# Swapping side chains on a nanobody against YuzF

The target was a YuzF family protein from Psychrobacillus.

Target sequence: MNERSSVEFVSPFDGYVFQAAESLIGTNIAVQTTKNILQGKLTAVAPDHLVVNVGGVPFYVRIQAIVWISPNISK

Starting nanobody, numbered sequentially along the chain: DVQLVESGGGLVQPGGSLRLSCAASGRTFSDLIMGWFRQAPGKEREFVVAINSDGITKDAVSLEGRFTISRDNAKNTVYLQINSLRPEDTAVYYCASYGKFRIVIRPTERAFDYWGQGTLVTVSS

The two are predicted to dock like this:
């Protein structure tokens, strides 16, 4: 008997977020992390990280460190 | 540019309910993710709930589902229904938004581009 059960929150909104990120594979994106912004080509999306290619260098970015992703980086 | 104008704040009794409105203009409403934040006196602005362009919602776990967001695309308006009001819900409530092509993973203040002026909700016995 538990006063509070351990809950893994699986939101349809989070499913939408993951699918939206997958749809951007192959495009240039901006990724706002908790510390900085990365700009480059999104080459892979996995449940726990993204891969962003910046100038030919692959950057592996943990999902937990990401605030947002944007497909449009025009200024 | 996007302009957001909140309304519906006021003084309510504990256990009561209140419905806030936020009218949006300046951009196609269906292109916006809409959300609500609140800021209690002396505290940082905190995420309450958001709704995407398809009507899918996400709420802050700590609020126990007492806050319901909805949108009316025909009226360019988003609503916040607050039920079972408690004194700790006293805060300025802010409407906020960002464009639907931005994919927000952590719905913090930094993740939203456009903000309303806020509407005060006071819960007192």
């Amino acid at each position: 008997m538990n006063e509070r059960s351990s809950v893994e929150f699986v939101s349809p909104f989070d499913g939408y977020v993951f699918q939206a990120a997958e749809s951007l594979i192959g495009t240039n994106i901006a990724v706002q992390t908790t510390k900085n912004i990365l700009q480059g080509k999104l080459t892979a999306v996995a449940p726990d990280h993204l891969v962003v290619n910046v100038g030919g260098v692959p950057f592996y970015v943990r999902i937990q460190a990401i605030v947002w992703i944007s497909p449009n980086i025009s200024k | 540019d996007v302009q957001l104008v909140e309304s519906g704040g006021g003084l309510v009794q504990p256990g009561g309910s209140l419905r806030l409105s936020c009218a949006a203009s300046g951009r196609t409403f269906s292109d916006l993710i809409m959300g609500w934040f609140r800021q209690a006196p002396g505290k940082e602005r905190e995420f309450v709930v958001a709704i995407n362009s398809d009507g899918i919602t996400k709420d802050a776990v700590s609020l126990e589902g007492r806050f319901t967001i909805s949108r009316d695309n025909a009226k360019n308006t988003v609503y916040l229904q607050i039920n079972s009001l408690r004194p700790e819900d006293t805060a300025v409530y802010y409407c906020a938004s960002y464009g639907k092509f931005r994919i927000v993973i952590r719905p913090t203040e930094r993740a939203f581009d456009y903000w309303g002026q806020g509407t005060l909700v006071t819960v007192s016995s």

None of these nanobodies was made or tested, so every structure and binding effect here is a prediction.

## Trial 1: G99D

G99D, in CDR3, left expected binding about the same. Neither glycine nor aspartate made steady contact with the target. The starting design remained the template, the running best on which each trial was built.

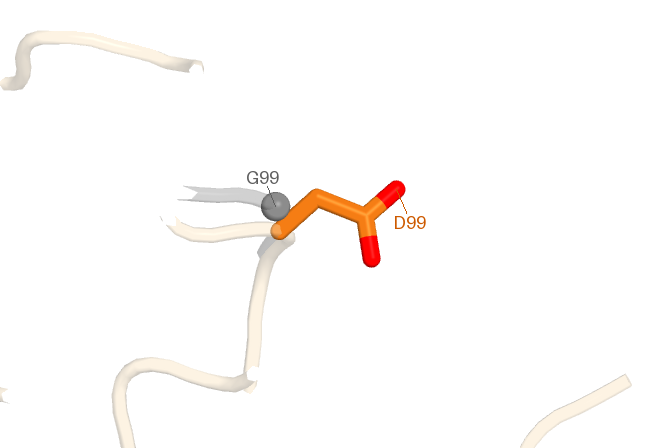
G99D, with no target residue near enough to draw; close-ups show old side chains in gray, new ones in orange and target residues in blue. The close-ups each come from a single predicted structure, whose polar contacts are dashed; the text follows the consensus of the predictions, so the two can differ.

## Trial 2: T108L

The CDR3 swap T108L was expected to give a much weaker binder. Threonine had only grazed the target's V67, yet with leucine the nanobody could not be placed reliably. The larger, nonpolar side chain may have disturbed the loop's shape.

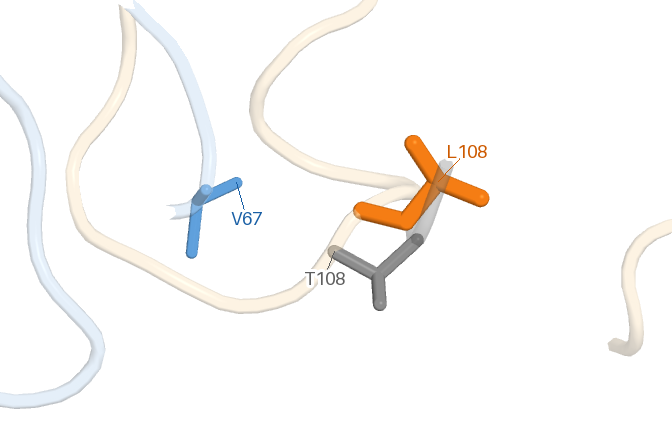
T108L near target V67, with the variant laid onto the template's pose.

## Trial 3: R102I

With R102I, also in CDR3, a much weaker binder was expected. Arginine had rested against the target's W68, and isoleucine left the binding position uncertain. A short, branched side chain probably could not replace arginine's long, charged one against an aromatic ring.

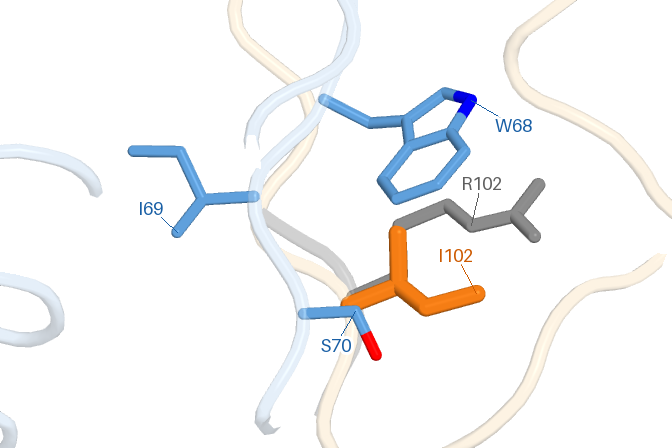
R102I beside target W68, I69 and S70.

## Trial 4: R106W

R106W was likewise expected to bind far more weakly. This CDR3 arginine had hydrogen-bonded to the backbone of target Q64, packed against I66 and V67, and paired backbone to backbone with V67. Tryptophan, perhaps too bulky and rigid for that spot, yielded no dependable complex.

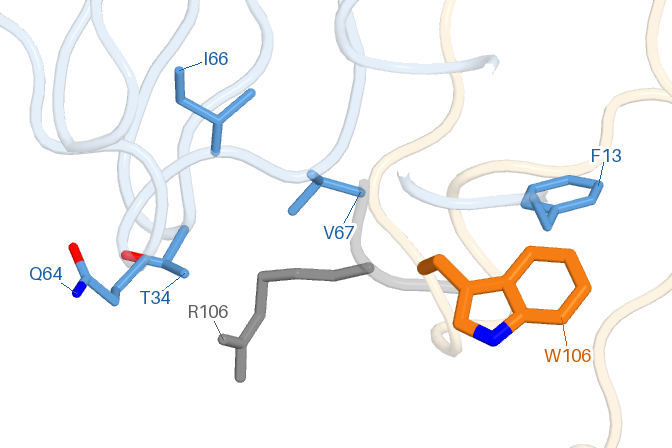
R106W near target Q64, I66 and V67, with the variant laid onto the template's pose.

## Trial 5: V104A

V104A made for a much weaker expected binder. The CDR3 valine had only brushed target V17, V67 and W68, but alanine left no trustworthy placement. Valine favors an extended backbone, so it may have supported neighbors I103 and I105, which both hydrogen-bonded to a target strand.

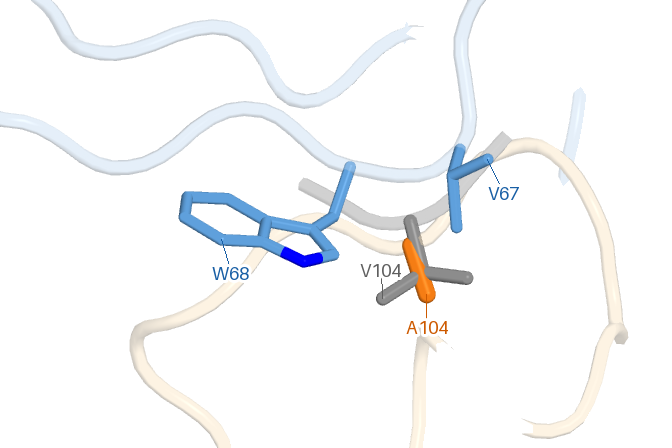
V104A beside target V67 and W68.

## Trial 6: P107F

P107F, in CDR3, was expected to be a stronger binder. Proline had made no lasting contact, whereas phenylalanine packed against F13 in a target loop, plausibly a favorable meeting of aromatic rings. The nanobody's R110 also gained a backbone hydrogen bond to target W68. This became the template.

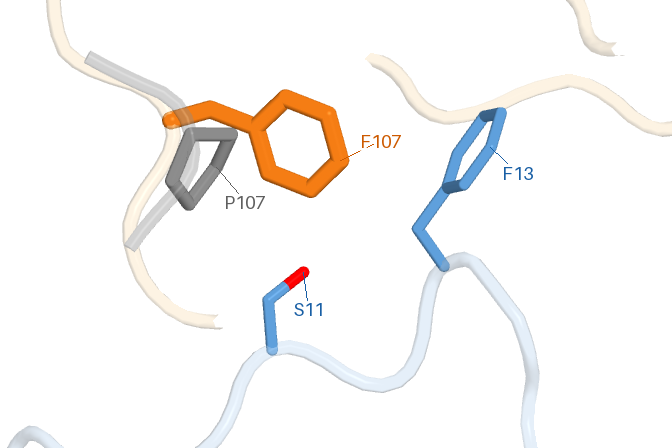
P107F beside target S11 and F13.

## Trial 7: I105P

A weaker binder was expected from I105P. Proline kept this CDR3 position against target V17 and I66 but lost I63. Lacking an amide hydrogen, it also gave up the backbone bond to target V67, and neighboring R106 lost its own. That frayed pairing may have been the cost here.

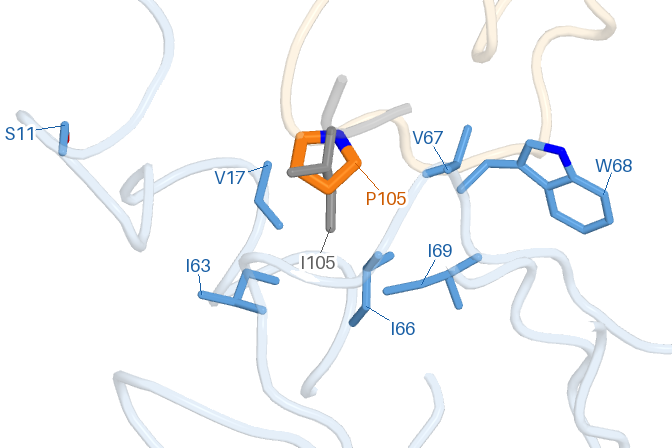
I105P among target V17, I63, I66 and V67.

## Trial 8: V104A

On the P107F template, V104A was again expected to be a much weaker binder. This time alanine retained valine's light touches on target V17, V67 and W68. The contacts did not explain the drop, though a role in shaping the loop would fit both trials.

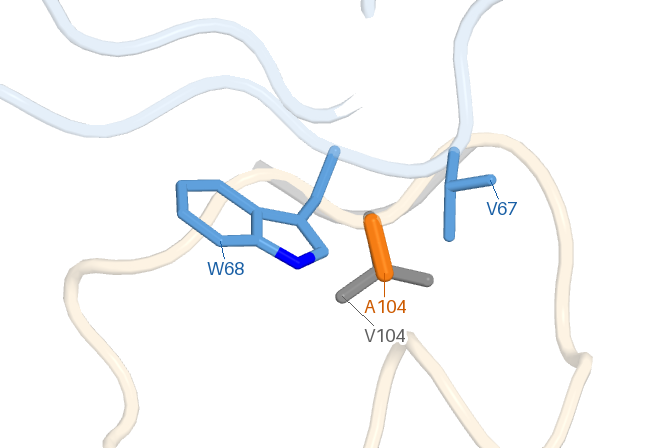
V104A next to target V67 and W68.

## Trial 9: A111M

Expected binding fell sharply with A111M in CDR3. Alanine had skimmed target V67 and W68, while methionine skimmed only V67. The nanobody shifted, its R110 losing target Q32 and W68 and its N52 losing F13. There was probably too little room for the longer side chain.

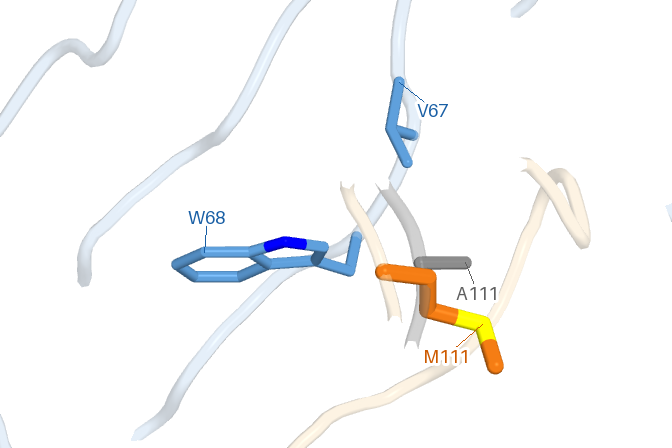
A111M near target V67 and W68.

## Trial 10: K58T

K58T, in CDR2, was expected to be neither stronger nor weaker. Threonine preserved lysine's contact with target F13 and added P12. CDR3 picked up contacts too, although its F101 lost target P71. The extra contacts brought no predicted benefit, and K58 stayed.

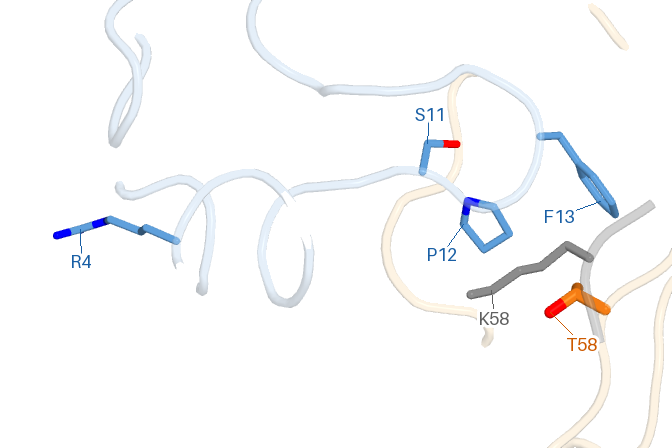
K58T beside target P12 and F13.

## Trial 11: I56S

The CDR2 swap I56S was expected to produce a stronger binder. In this template isoleucine made only glancing contact with target F13, as did serine. The nanobody's F101 gained target I73, but the contacts offered no clear cause; a small polar residue may simply have suited this edge. The template now carried I56S+P107F.

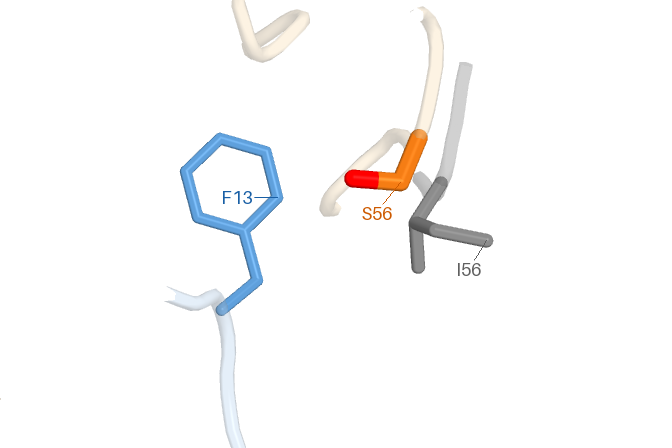
I56S near target F13.

## Trial 12: R27W+I103L

Together, R27W+I103L gave a weaker expected binder. Position 27, in CDR1, had no steady target contact either way. Leucine kept isoleucine's packing on target V17 and A20 and its backbone bond to I69, and added packing on P12, A21 and I69. However, the nanobody's F101 lost target I73, and its R110 lost a bond to T33. Neither swap could be blamed alone.

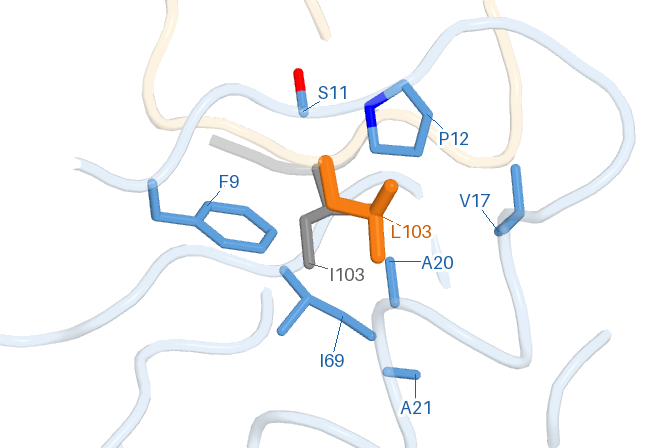
I103L among target P12, V17, A20, A21 and I69.

## Trial 13: R102Y

R102Y was expected to be a far weaker binder. Tyrosine retained arginine's backbone hydrogen bond to target S11 but leaned on S70 instead of W68. The salt bridge from nanobody K58 to target D14 also vanished. As with isoleucine, losing the arginine–tryptophan pairing was a plausible cause.

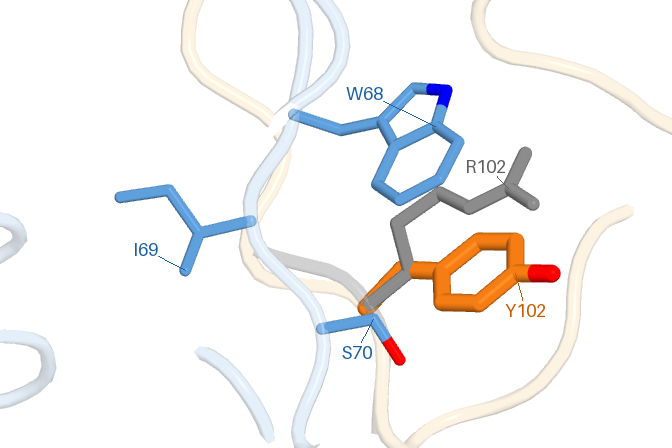
R102Y beside target W68, I69 and S70.

## Trial 14: R27F+F101P

For R27F+F101P, the expectation was a much weaker binder. Position 27 still made no steady contact. In CDR3, F101 had covered target F9, P71 and I73; proline kept only P71 and added a backbone bond to S70. The nanobody moved, pulling its I33 and N52 off target F13. Proline may have reshaped the loop, but the swaps were not tried separately.

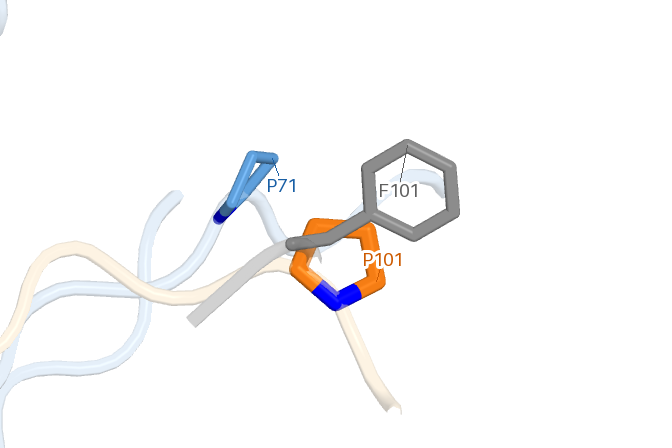
F101P near target P71, with the template laid onto the new pose.

## Trial 15: F101Y

F101Y was expected to bind about as well as the template. Tyrosine kept target P71 while losing F9 and I73, suggesting that those two contacts contributed little. F101 was retained.

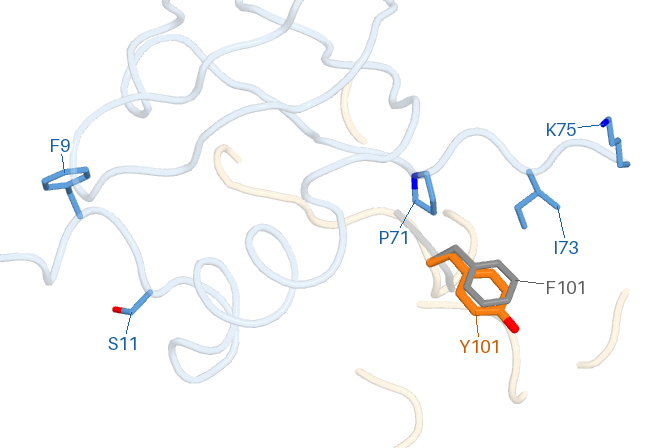
F101Y near target F9, P71 and I73.

## Trial 16: R106N+F107V

The pair R106N+F107V was expected to be a much weaker binder. Asparagine kept the backbone pairing with target V67 and bonded to the backbones of I63 and I66 instead of Q64, but lost arginine's packing on Q64 and I66. Valine did not reach target F13. Either loss of packing could have mattered.

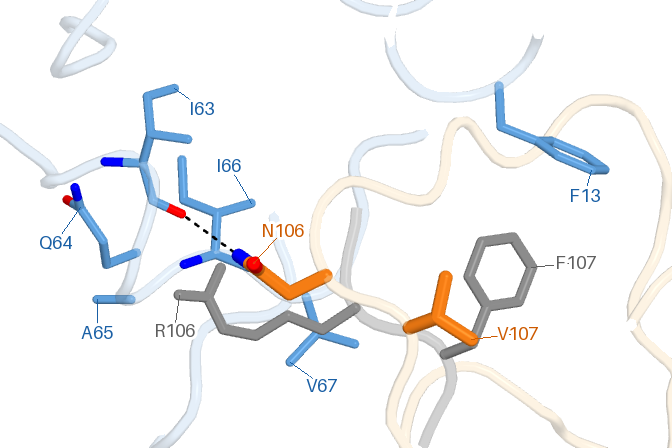
R106N+F107V near target F13, I63, Q64, I66 and V67.

## Trial 17: R102G

R102G also left a far weaker expected binder. Glycine removed the side chain that had lain against target W68, and no credible binding position emerged. With branched, aromatic and minimal replacements all faring poorly, the site appeared to favor arginine specifically.

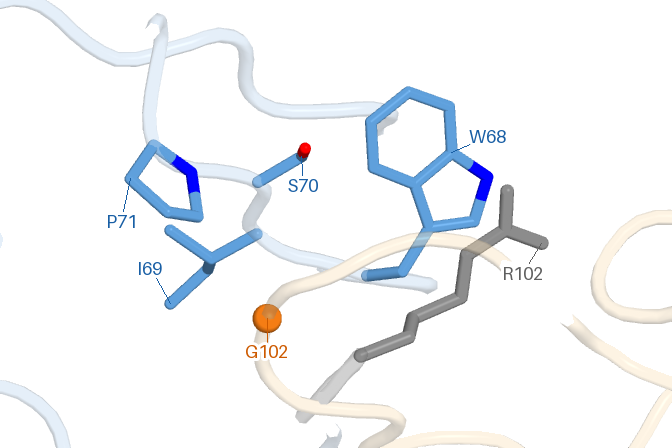
R102G beside target W68, I69 and S70.

## Trial 18: I103H

A much weaker binder was expected with I103H. Histidine kept the backbone bond to target I69 and the contact with A20 but lost V17. Its polar ring was probably a poor match for this hydrophobic face of the target's helix.

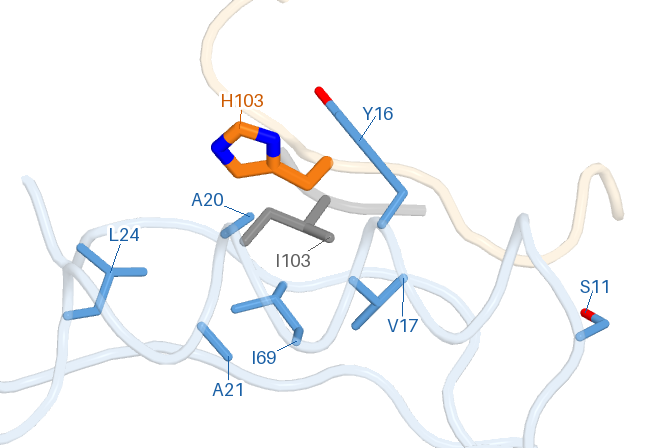
I103H among target V17, A20 and I69.

## Trial 19: G99D+I105P

G99D+I105P was expected to be a stronger binder. Position 99 still had no steady target contact, and proline again packed on target V17 and I66 without the backbone bond to V67. The nanobody's I103 gained target P12 and A21 and its R110 gained V67, while its F101 lost P71 and I73 and its K58 lost the D14 salt bridge.

Before I56S was present, G99D alone had been neutral and I105P alone unfavorable. The gain therefore seemed to depend on the combination or the changed template, and both swaps were kept.

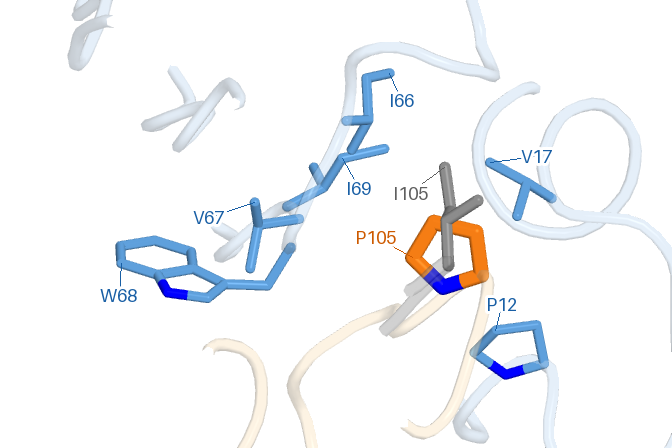
I105P among target V17, I66 and V67.

## The final design

The best design carried I56S+G99D+I105P+P107F. It was expected to be a much stronger binder than the start, with a confidently modelled interface.

Final sequence: DVQLVESGGGLVQPGGSLRLSCAASGRTFSDLIMGWFRQAPGKEREFVVAINSDGSTKDAVSLEGRFTISRDNAKNTVYLQINSLRPEDTAVYYCASYDKFRIVPRFTERAFDYWGQGTLVTVSS

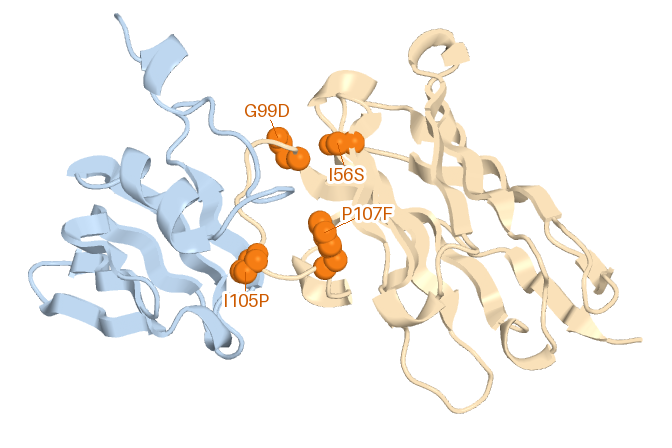
The final complex, with the target in pale blue, the nanobody in pale orange and the changed side chains as orange spheres.

## What this target wants

The predictions favored an interface carried mainly by CDR3. The nanobody's R102 lay against target W68, while hydrophobic I103 packed on P12, V17, A20 and A21 and paired with the backbone of I69. Position 105 offered nonpolar packing to target V17 and I66, though proline helped only in the final combination. Two more arginines, R106 and R110, bonded to the target backbone at Q64, I66 and T34.

Target F13 formed a second anchor, surrounded by the nanobody's I33, A50, N52 and K58, with an aromatic ring favored at 107. Nearby, serine was preferred to isoleucine at 56, while threonine at 58 and tyrosine at 101 were tolerated.

The predictions argued against replacing R102, putting tryptophan at 106 or a polar ring at 103, shrinking V104, or enlarging T108 and A111. Those last three hardly touched the target, yet changing them was expected to weaken binding greatly.